# Substitutions in a minibinder against a condensation domain-containing protein

The starting design was a 68-residue minibinder that laid its first strand along a strand of its target, a condensation domain-containing protein from Enterobacterales.

Target sequence: RLATIPFIASPFPLTPIQHAYWIGRKNLFNYGGVACHAIFEWDCQRHIWEPASLEKAWNKVIQRHDMLRMIIDDDGQQRILKEVPYFHFIQHDLTNLTQQEQQESLTQIREALSYRVLPTESWPLFEVEISWLNNDCYRLHINLDLLQFDTMSFKILFDDLFNAYSGQELIPQTFTFRDYCLKNQTNRNSDEWKMAWCYWQDLFTFCPIFTDKEFIHY

Starting binder: MDMRFYLLINFRGNPRFRRKFREFIREFFESRDDELELDPGNGVVFIETDSYEELMEFLDRLFEYLES

The two are predicted to dock like this:
Amino acid sequence: RLATIPFIASPFPLTPIQHAYWIGRKNLFNYGGVACHAIFEWDCQRHIWEPASLEKAWNKVIQRHDMLRMIIDDDGQQRILKEVPYFHFIQHDLTNLTQQEQQESLTQIREALSYRVLPTESWPLFEVEISWLNNDCYRLHINLDLLQFDTMSFKILFDDLFNAYSGQELIPQTFTFRDYCLKNQTNRNSDEWKMAWCYWQDLFTFCPIFTDKEFIHY
Amino acid sequence: MDMRFYLLINFRGNPRFRRKFREFIREFFESRDDELELDPGNGVVFIETDSYEELMEFLDRLFEYLES
């Protein structure tokens, strides 16, 4: 029940890319909607990445990045929640399955996450789950609804997670996602923004080729 | 730490981003046009790699493209 949690600041409008994600999920024709996701997974060992400590680190990341505390109200305005409950990882026990059955279950978990449509008026707009494969090994699943992500580098997000896990204090942000959205609203048509966009588009023509990249599937 | 990373990107609910995503993937693999038979027509792509830095750079470039 997040409606009683005080907001950090007044509501503010979605950016154009956020609005594009939001419209795609509203199901304007009553046939159901699908949310856009990035689902990250990696294999962890408990003795290296202890789950309770990783959970604590993720909660520090939630506090540092205001976009991870955002909701969208019924009026289509986004708000940043000042405080949110402690986030707990969901755990799946696959330890009594064969390796083949474990692989099938992991695929099913990923598919279920990929079809999730979290309500935008409720926090959180992400899911973090772990799947135990034996007494030491588990798979971490992080499902991020792309509605929350306009400008943030995922590298910054996960570097913060790893640093918080190792005990490093995260430096408070001086320029937040809300600040970016308000500035972007006023700078959308500026010549500087247009030139940066053109530069970035040209960069893909000259990007290095990944020589060891794995198969891309769908 | 040596880790295996998995990423699923799902744009299936948004035709505009599916189209831009397909365009990005085609250009990203342009030097391998003969080998690039992948068409993420349903807007879902799965990546498996052991390089965290390459995965993060791929994502940074993808989302900058999508923000145009």

Binder Tyr6, Leu8 and Asn10 made backbone hydrogen bonds with target Glu41, Ile39 and His37. From the binder's third helix, Tyr52, Met56, Leu59 and Phe63 covered a hydrophobic patch including target Phe40, Leu146, Phe154 and Phe158, while binder Phe11 and Phe17 met target Tyr21.

Every structure and outcome here came from comparing computed interfaces, with nothing measured. Each variant was made from the incumbent, the best binder so far.

## Arg4Pro

One would expect the Arg4Pro variant to bind about as tightly as the incumbent. Either residue at this first-strand position only grazed target Glu41, Trp42 and Asp43. Binder Tyr6 lost its hydrogen bond to target Arg139 at no evident cost. The starting design stayed.

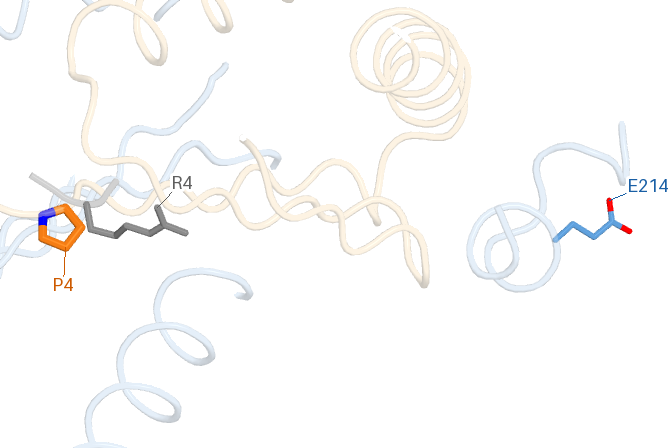
Arg4Pro near target Glu214, with the old side chain gray, the new one orange and target residues blue. Only one of the repeated predictions is pictured each time, with dashes for its possible hydrogen bonds; the discussion ignores those that don't recur across predictions.

## Asn42Asp/Val45Asn

On this prediction, Asn42Asp/Val45Asn would weaken binding. Neither position, in a loop and the second strand respectively, held a steady target contact before or after. The contacts left the loss unexplained, though asparagine may have suited a strand less than valine did.

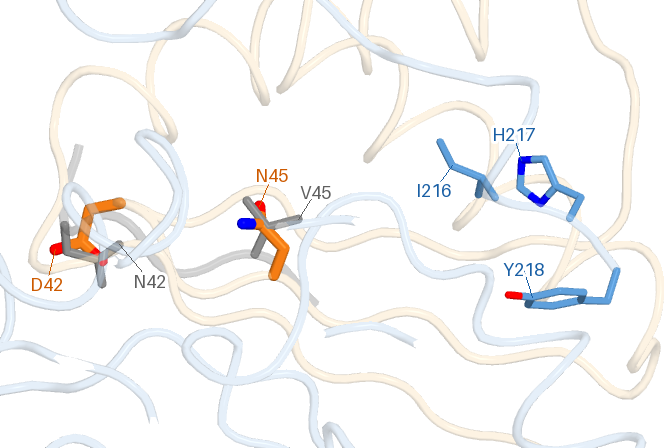
Asn42Asp/Val45Asn with target Ile216, His217 and Tyr218.

## Tyr6Asp/Phe11Trp

Next to the incumbent, Tyr6Asp/Phe11Trp was predicted to bind worse. Tyr6 had lain against target Glu41 and Arg139, whereas Asp6 formed a salt bridge with target Arg110 and paired with target Ile39, so the strand had slipped register. In the following loop, Trp11 kept none of phenylalanine's packing. The slip was a plausible cause, but neither substitution was isolated.

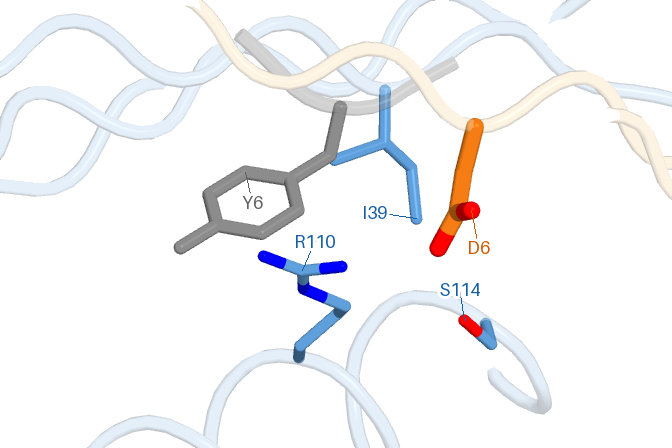
Tyr6Asp with target Ile39, Arg110 and Ser114, the old binder overlaid on the new pose.

## Asn10Trp/Glu48Phe

One would expect Asn10Trp/Glu48Phe to bind more weakly than the incumbent. Asn10 had hydrogen-bonded to the backbones of target His37 and Ser114. Trp10 only brushed the target, in a different pose, and second-strand position 48 stayed out of contact. Tryptophan may have been too bulky here, although Phe48 could have contributed.

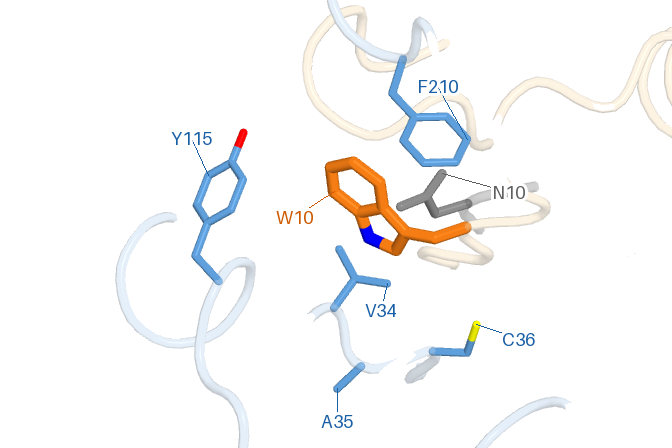
Asn10Trp with target Val34, Cys36 and Tyr115, the old binder overlaid on the new pose.

## Phe58Met/Ser68Ala

As modelled, Phe58Met/Ser68Ala would make binding weaker. Neither third-helix position 58 nor terminal position 68 engaged the target steadily in either design, so the contacts offered no explanation.

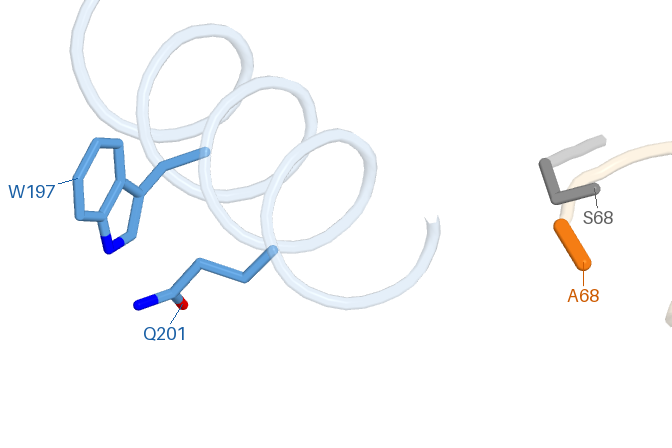
Ser68Ala with target Trp197 and Gln201.

## Tyr6Lys/Glu27Asp

Against the incumbent, Tyr6Lys/Glu27Asp was computed to bind worse. Lys6 kept the backbone pairing but lost tyrosine's hydrogen bond to target Arg139, and brought positive charge near target Arg110 and Arg139. Position 27, in the first helix, made no lasting contact either way. Repulsion was a reasonable suspect, unproven in a double substitution.

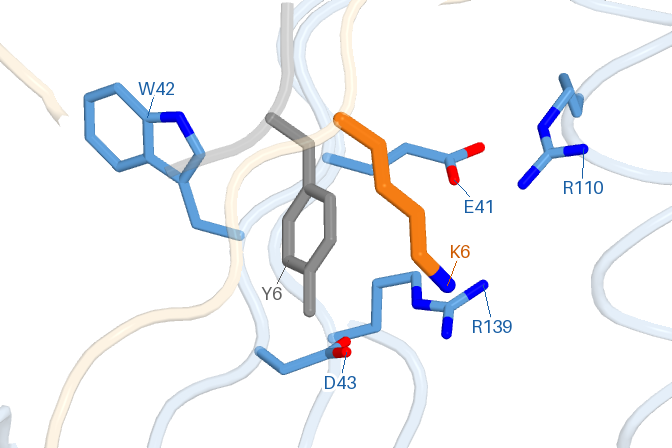
Tyr6Lys with target Glu41, Arg110 and Arg139.

## Leu66Val

One would expect Leu66Val to bind more tightly, and it became the incumbent. Leu66, late in the third helix, had skimmed target Ile17 and Tyr21, while Val66 made no steady contact. The pose shifted: binder Arg4 gained backbone pairing with target Asp43, and binder Tyr52 a hydrogen bond to the backbone of target Asp159. The smaller side chain may have let the binder settle, but both bonds had also appeared in losing variants.

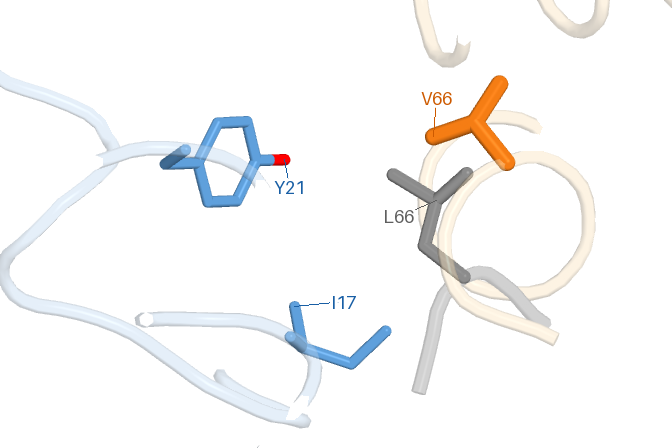
Leu66Val with target Ile17 and Tyr21.

## Arg12Lys/Leu59Val

On this prediction, Arg12Lys/Leu59Val would leave binding about the same. Loop residue Lys12 kept arginine's hold on target Tyr115 but not its bond to target Ser114, and Val59 still rested on target Phe40 and Phe154. These conservative changes apparently preserved what mattered, but were not kept.

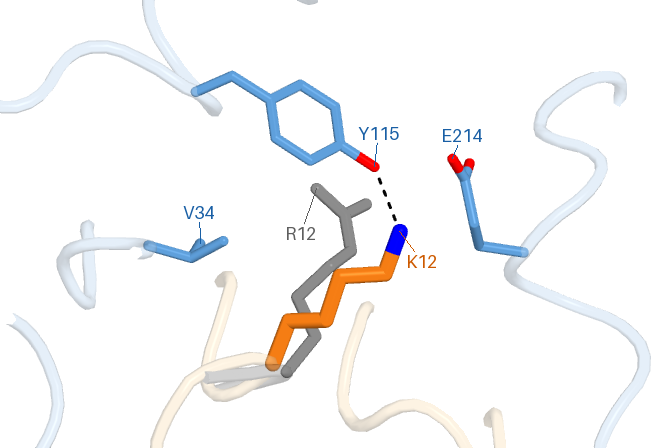
Arg12Lys with target Val34, Tyr115 and Glu214, the old binder overlaid on the new pose.

## Arg4Pro with Val66 in place

Next to the incumbent, Arg4Pro was again predicted to bind about equally well, and was not adopted. Proline lacks an amide hydrogen, and the backbone bond to target Asp43 disappeared. This end of the strand pairing seemed dispensable.

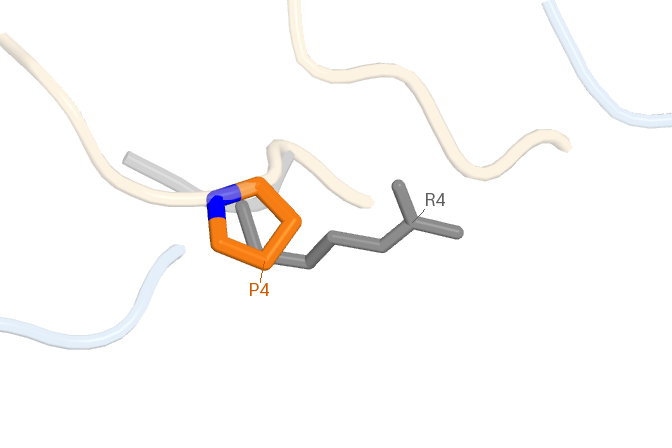
Arg4Pro, the old binder overlaid on the new pose.

## Glu67Lys

One would expect Glu67Lys to bind more weakly than the incumbent. Glu67, ending the third helix, sat near target Asp150, so reversing its charge removed a repulsion. However, Lys67 gave up hydrogen bonds to target Tyr21 and the backbone of target Thr151, bonding instead to the backbone of target Asp150. The glutamate's bonds probably outweighed its awkward charge.

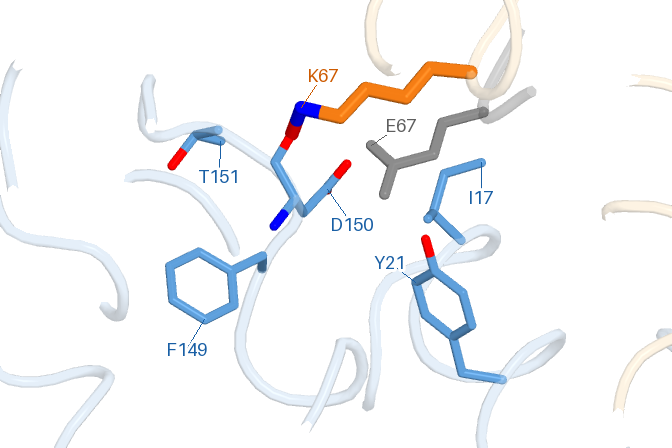
Glu67Lys with target Ile17, Tyr21, Asp150 and Thr151.

## Phe11Trp/Arg61Ile

As modelled, Phe11Trp/Arg61Ile would strengthen binding, and both joined Val66 in the incumbent. Trp11 retained the packing against target Cys36 and Leu146 and added a hydrogen bond to target Tyr21, which phenylalanine's ring cannot make. In the third helix, Arg61 had leaned on target Phe210, whereas Ile61 met target Trp200, a suitable partner for a hydrophobic side chain. Either or both could have helped. Trp11 had earlier lost alongside Asp6, so context evidently mattered.

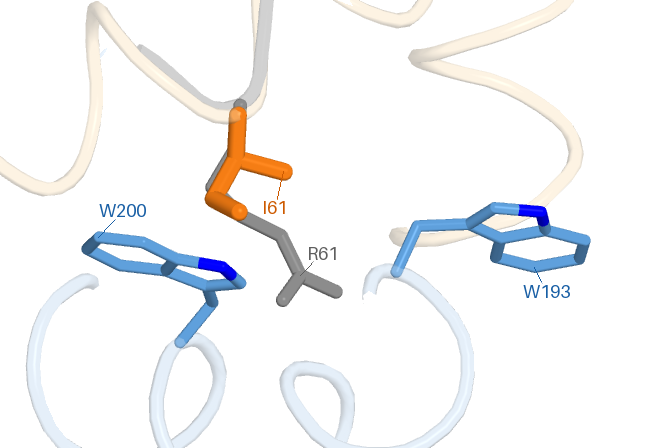
Arg61Ile with target Trp193 and Trp200, the old binder overlaid on the new pose.

## Leu8Ala

Compared with the new incumbent, Leu8Ala was predicted to bind worse. Ala8 kept its backbone bond to target Ile39 and still touched target Arg110, but lost leucine's packing against target Ile39 and Phe215. Mid-strand, pairing alone appeared insufficient.

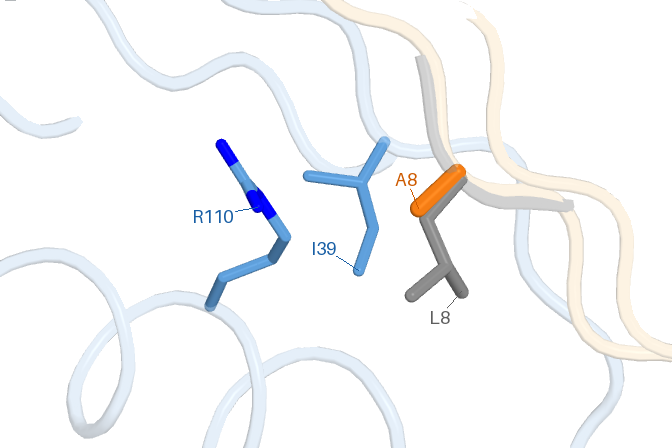
Leu8Ala with target Ile39 and Arg110, the old binder overlaid on the new pose.

## Leu59Ile

One would expect Leu59Ile to bind about as tightly as the incumbent. Ile59 reached target Phe154 as well as leucine's partner, target Phe40. As with valine earlier, the site seemed tolerant of aliphatic shape. Leucine stayed.

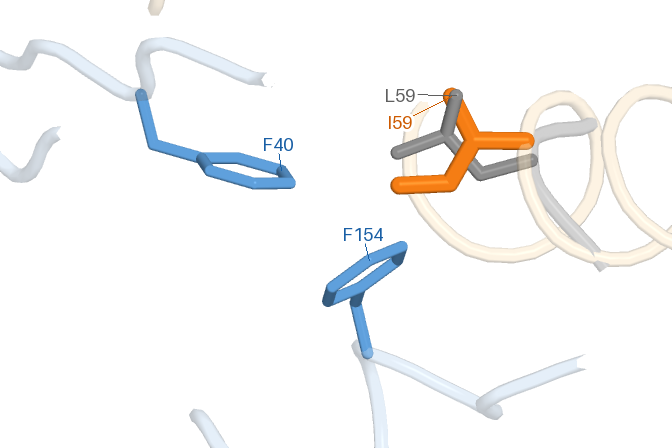
Leu59Ile with target Phe40 and Phe154, the old binder overlaid on the new pose.

## Arg32Lys

On this prediction, Arg32Lys would make no real difference to binding. This loop position kept its charge and had no stable target contact with either residue. The incumbent stood.

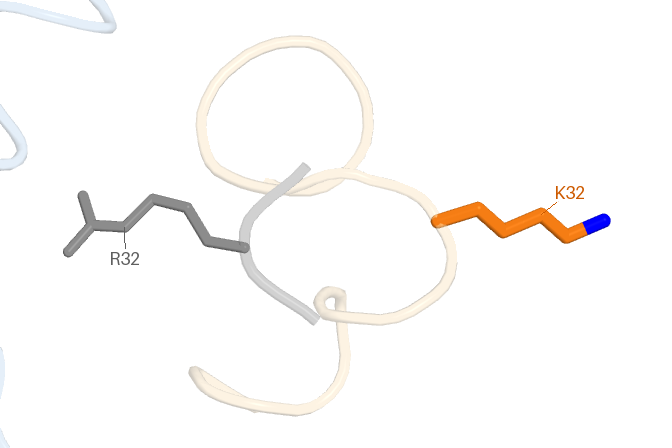
Arg32Lys, the old binder overlaid on the new pose.

## Arg4Ala/Met56Ser

Next to the incumbent, Arg4Ala/Met56Ser was computed to bind far worse. Ala4 preserved the backbone bond to target Asp43. Met56 had nestled among target Phe40, Phe154, Lys155 and Phe158, but small, polar Ser56 reached only the lysine. Uncovering the aromatic patch was the likelier explanation, given that position 4 had tolerated proline, though Met56Ser was never tried alone.

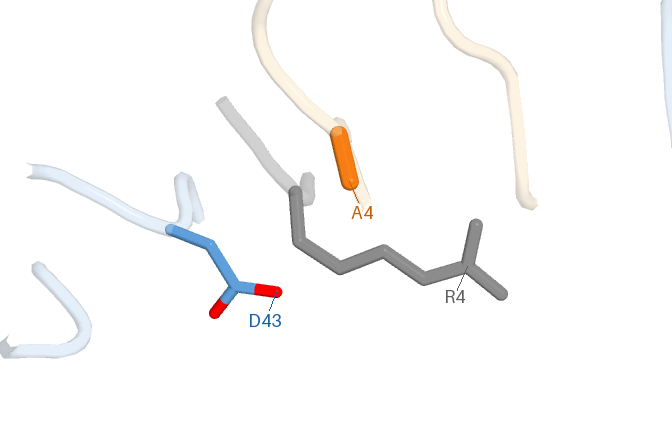
Arg4Ala with target Asp43.

## Ile9Leu/Phe46Glu

One would expect Ile9Leu/Phe46Glu to bind far more weakly. In the first strand, Leu9 settled against target Ala38, which isoleucine had only grazed. In the second, Glu46 lost phenylalanine's packing against target Arg110 and formed no salt bridge in return. Binder Tyr6 also swung from target Asp43 and Arg139 to target Arg110. That rearrangement may have been costly, whichever substitution drove it.

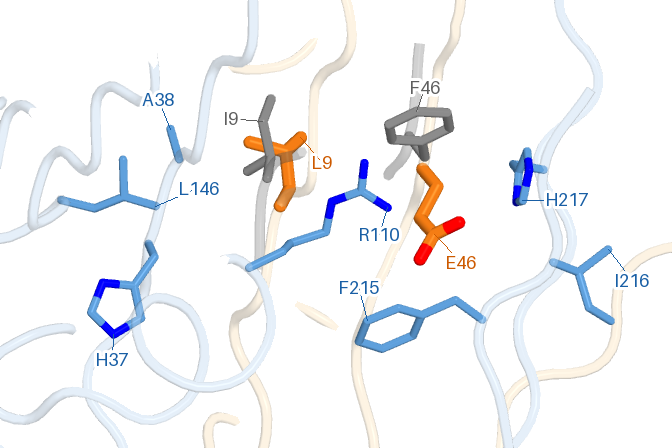
Ile9Leu/Phe46Glu with target Ala38, Arg110, Leu146 and His217.

## Tyr52Ser

As modelled, Tyr52Ser would weaken binding. Tyr52 had lain against target Phe158 and Phe162 while hydrogen-bonding to target Asp159. Ser52 did neither, presumably because it lacked both the ring and the reach.

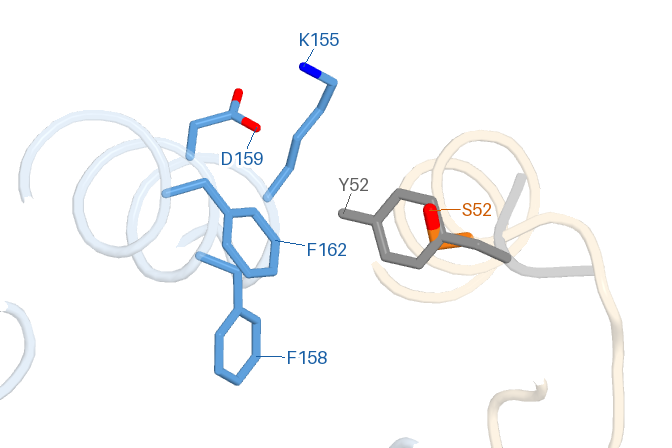
Tyr52Ser with target Lys155, Phe158, Asp159 and Phe162.

## Val45Thr

Against the incumbent, Val45Thr was predicted to bind far worse. Val45 had no steady target contact and Thr45 merely brushed target Ile209, yet binder Trp11 lost its contacts with target Tyr21, Cys36 and Leu146. Threonine resembles valine in shape, so its polarity may have disturbed the binder's own packing, consistent with the earlier variant containing Asn45.

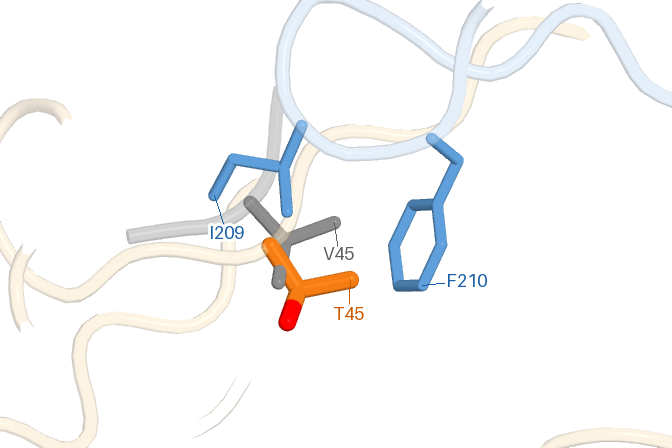
Val45Thr with target Ile209 and Phe210.

## Leu66Val/Phe11Trp/Arg61Ile

The best design carried Leu66Val/Phe11Trp/Arg61Ile. It was predicted to bind better than the start, with a confidently modelled interface.

Final binder: MDMRFYLLINWRGNPRFRRKFREFIREFFESRDDELELDPGNGVVFIETDSYEELMEFLDILFEYVES

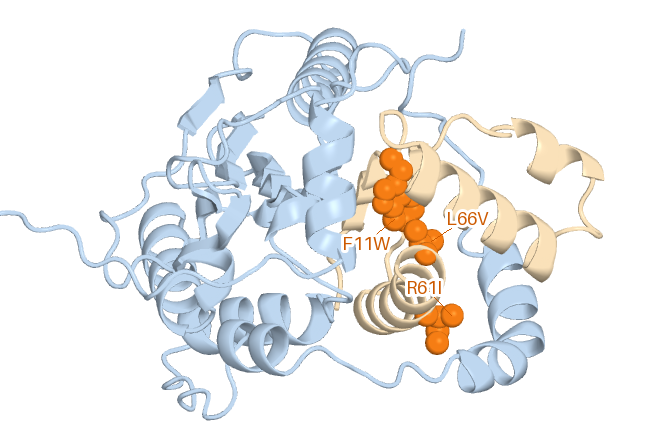
The final complex, target pale blue and binder pale orange, with the Phe11Trp, Arg61Ile and Leu66Val side chains as orange spheres.

## What this target wants

The predictions favored a binder strand paired in register with target His37 to Glu41, with a substantial hydrophobic side chain at position 8. On the third helix, they favored tyrosine at 52, an aliphatic residue at 59, valine over leucine at 66 and a hydrogen-bonding glutamate at 67. Paired substitutions gave less direct support for binder Tyr6, Asn10, Phe46 and Met56, and for Trp11 together with Ile61.

Binder positions 4, 12 and 32 tolerated some change. The predictions argued against shrinking the side chains at 8 and 52, and probably against a small polar residue at 56 or charge at 6 and 46. They also favored keeping position 45 nonpolar, even though its valine made no steady contact with the target.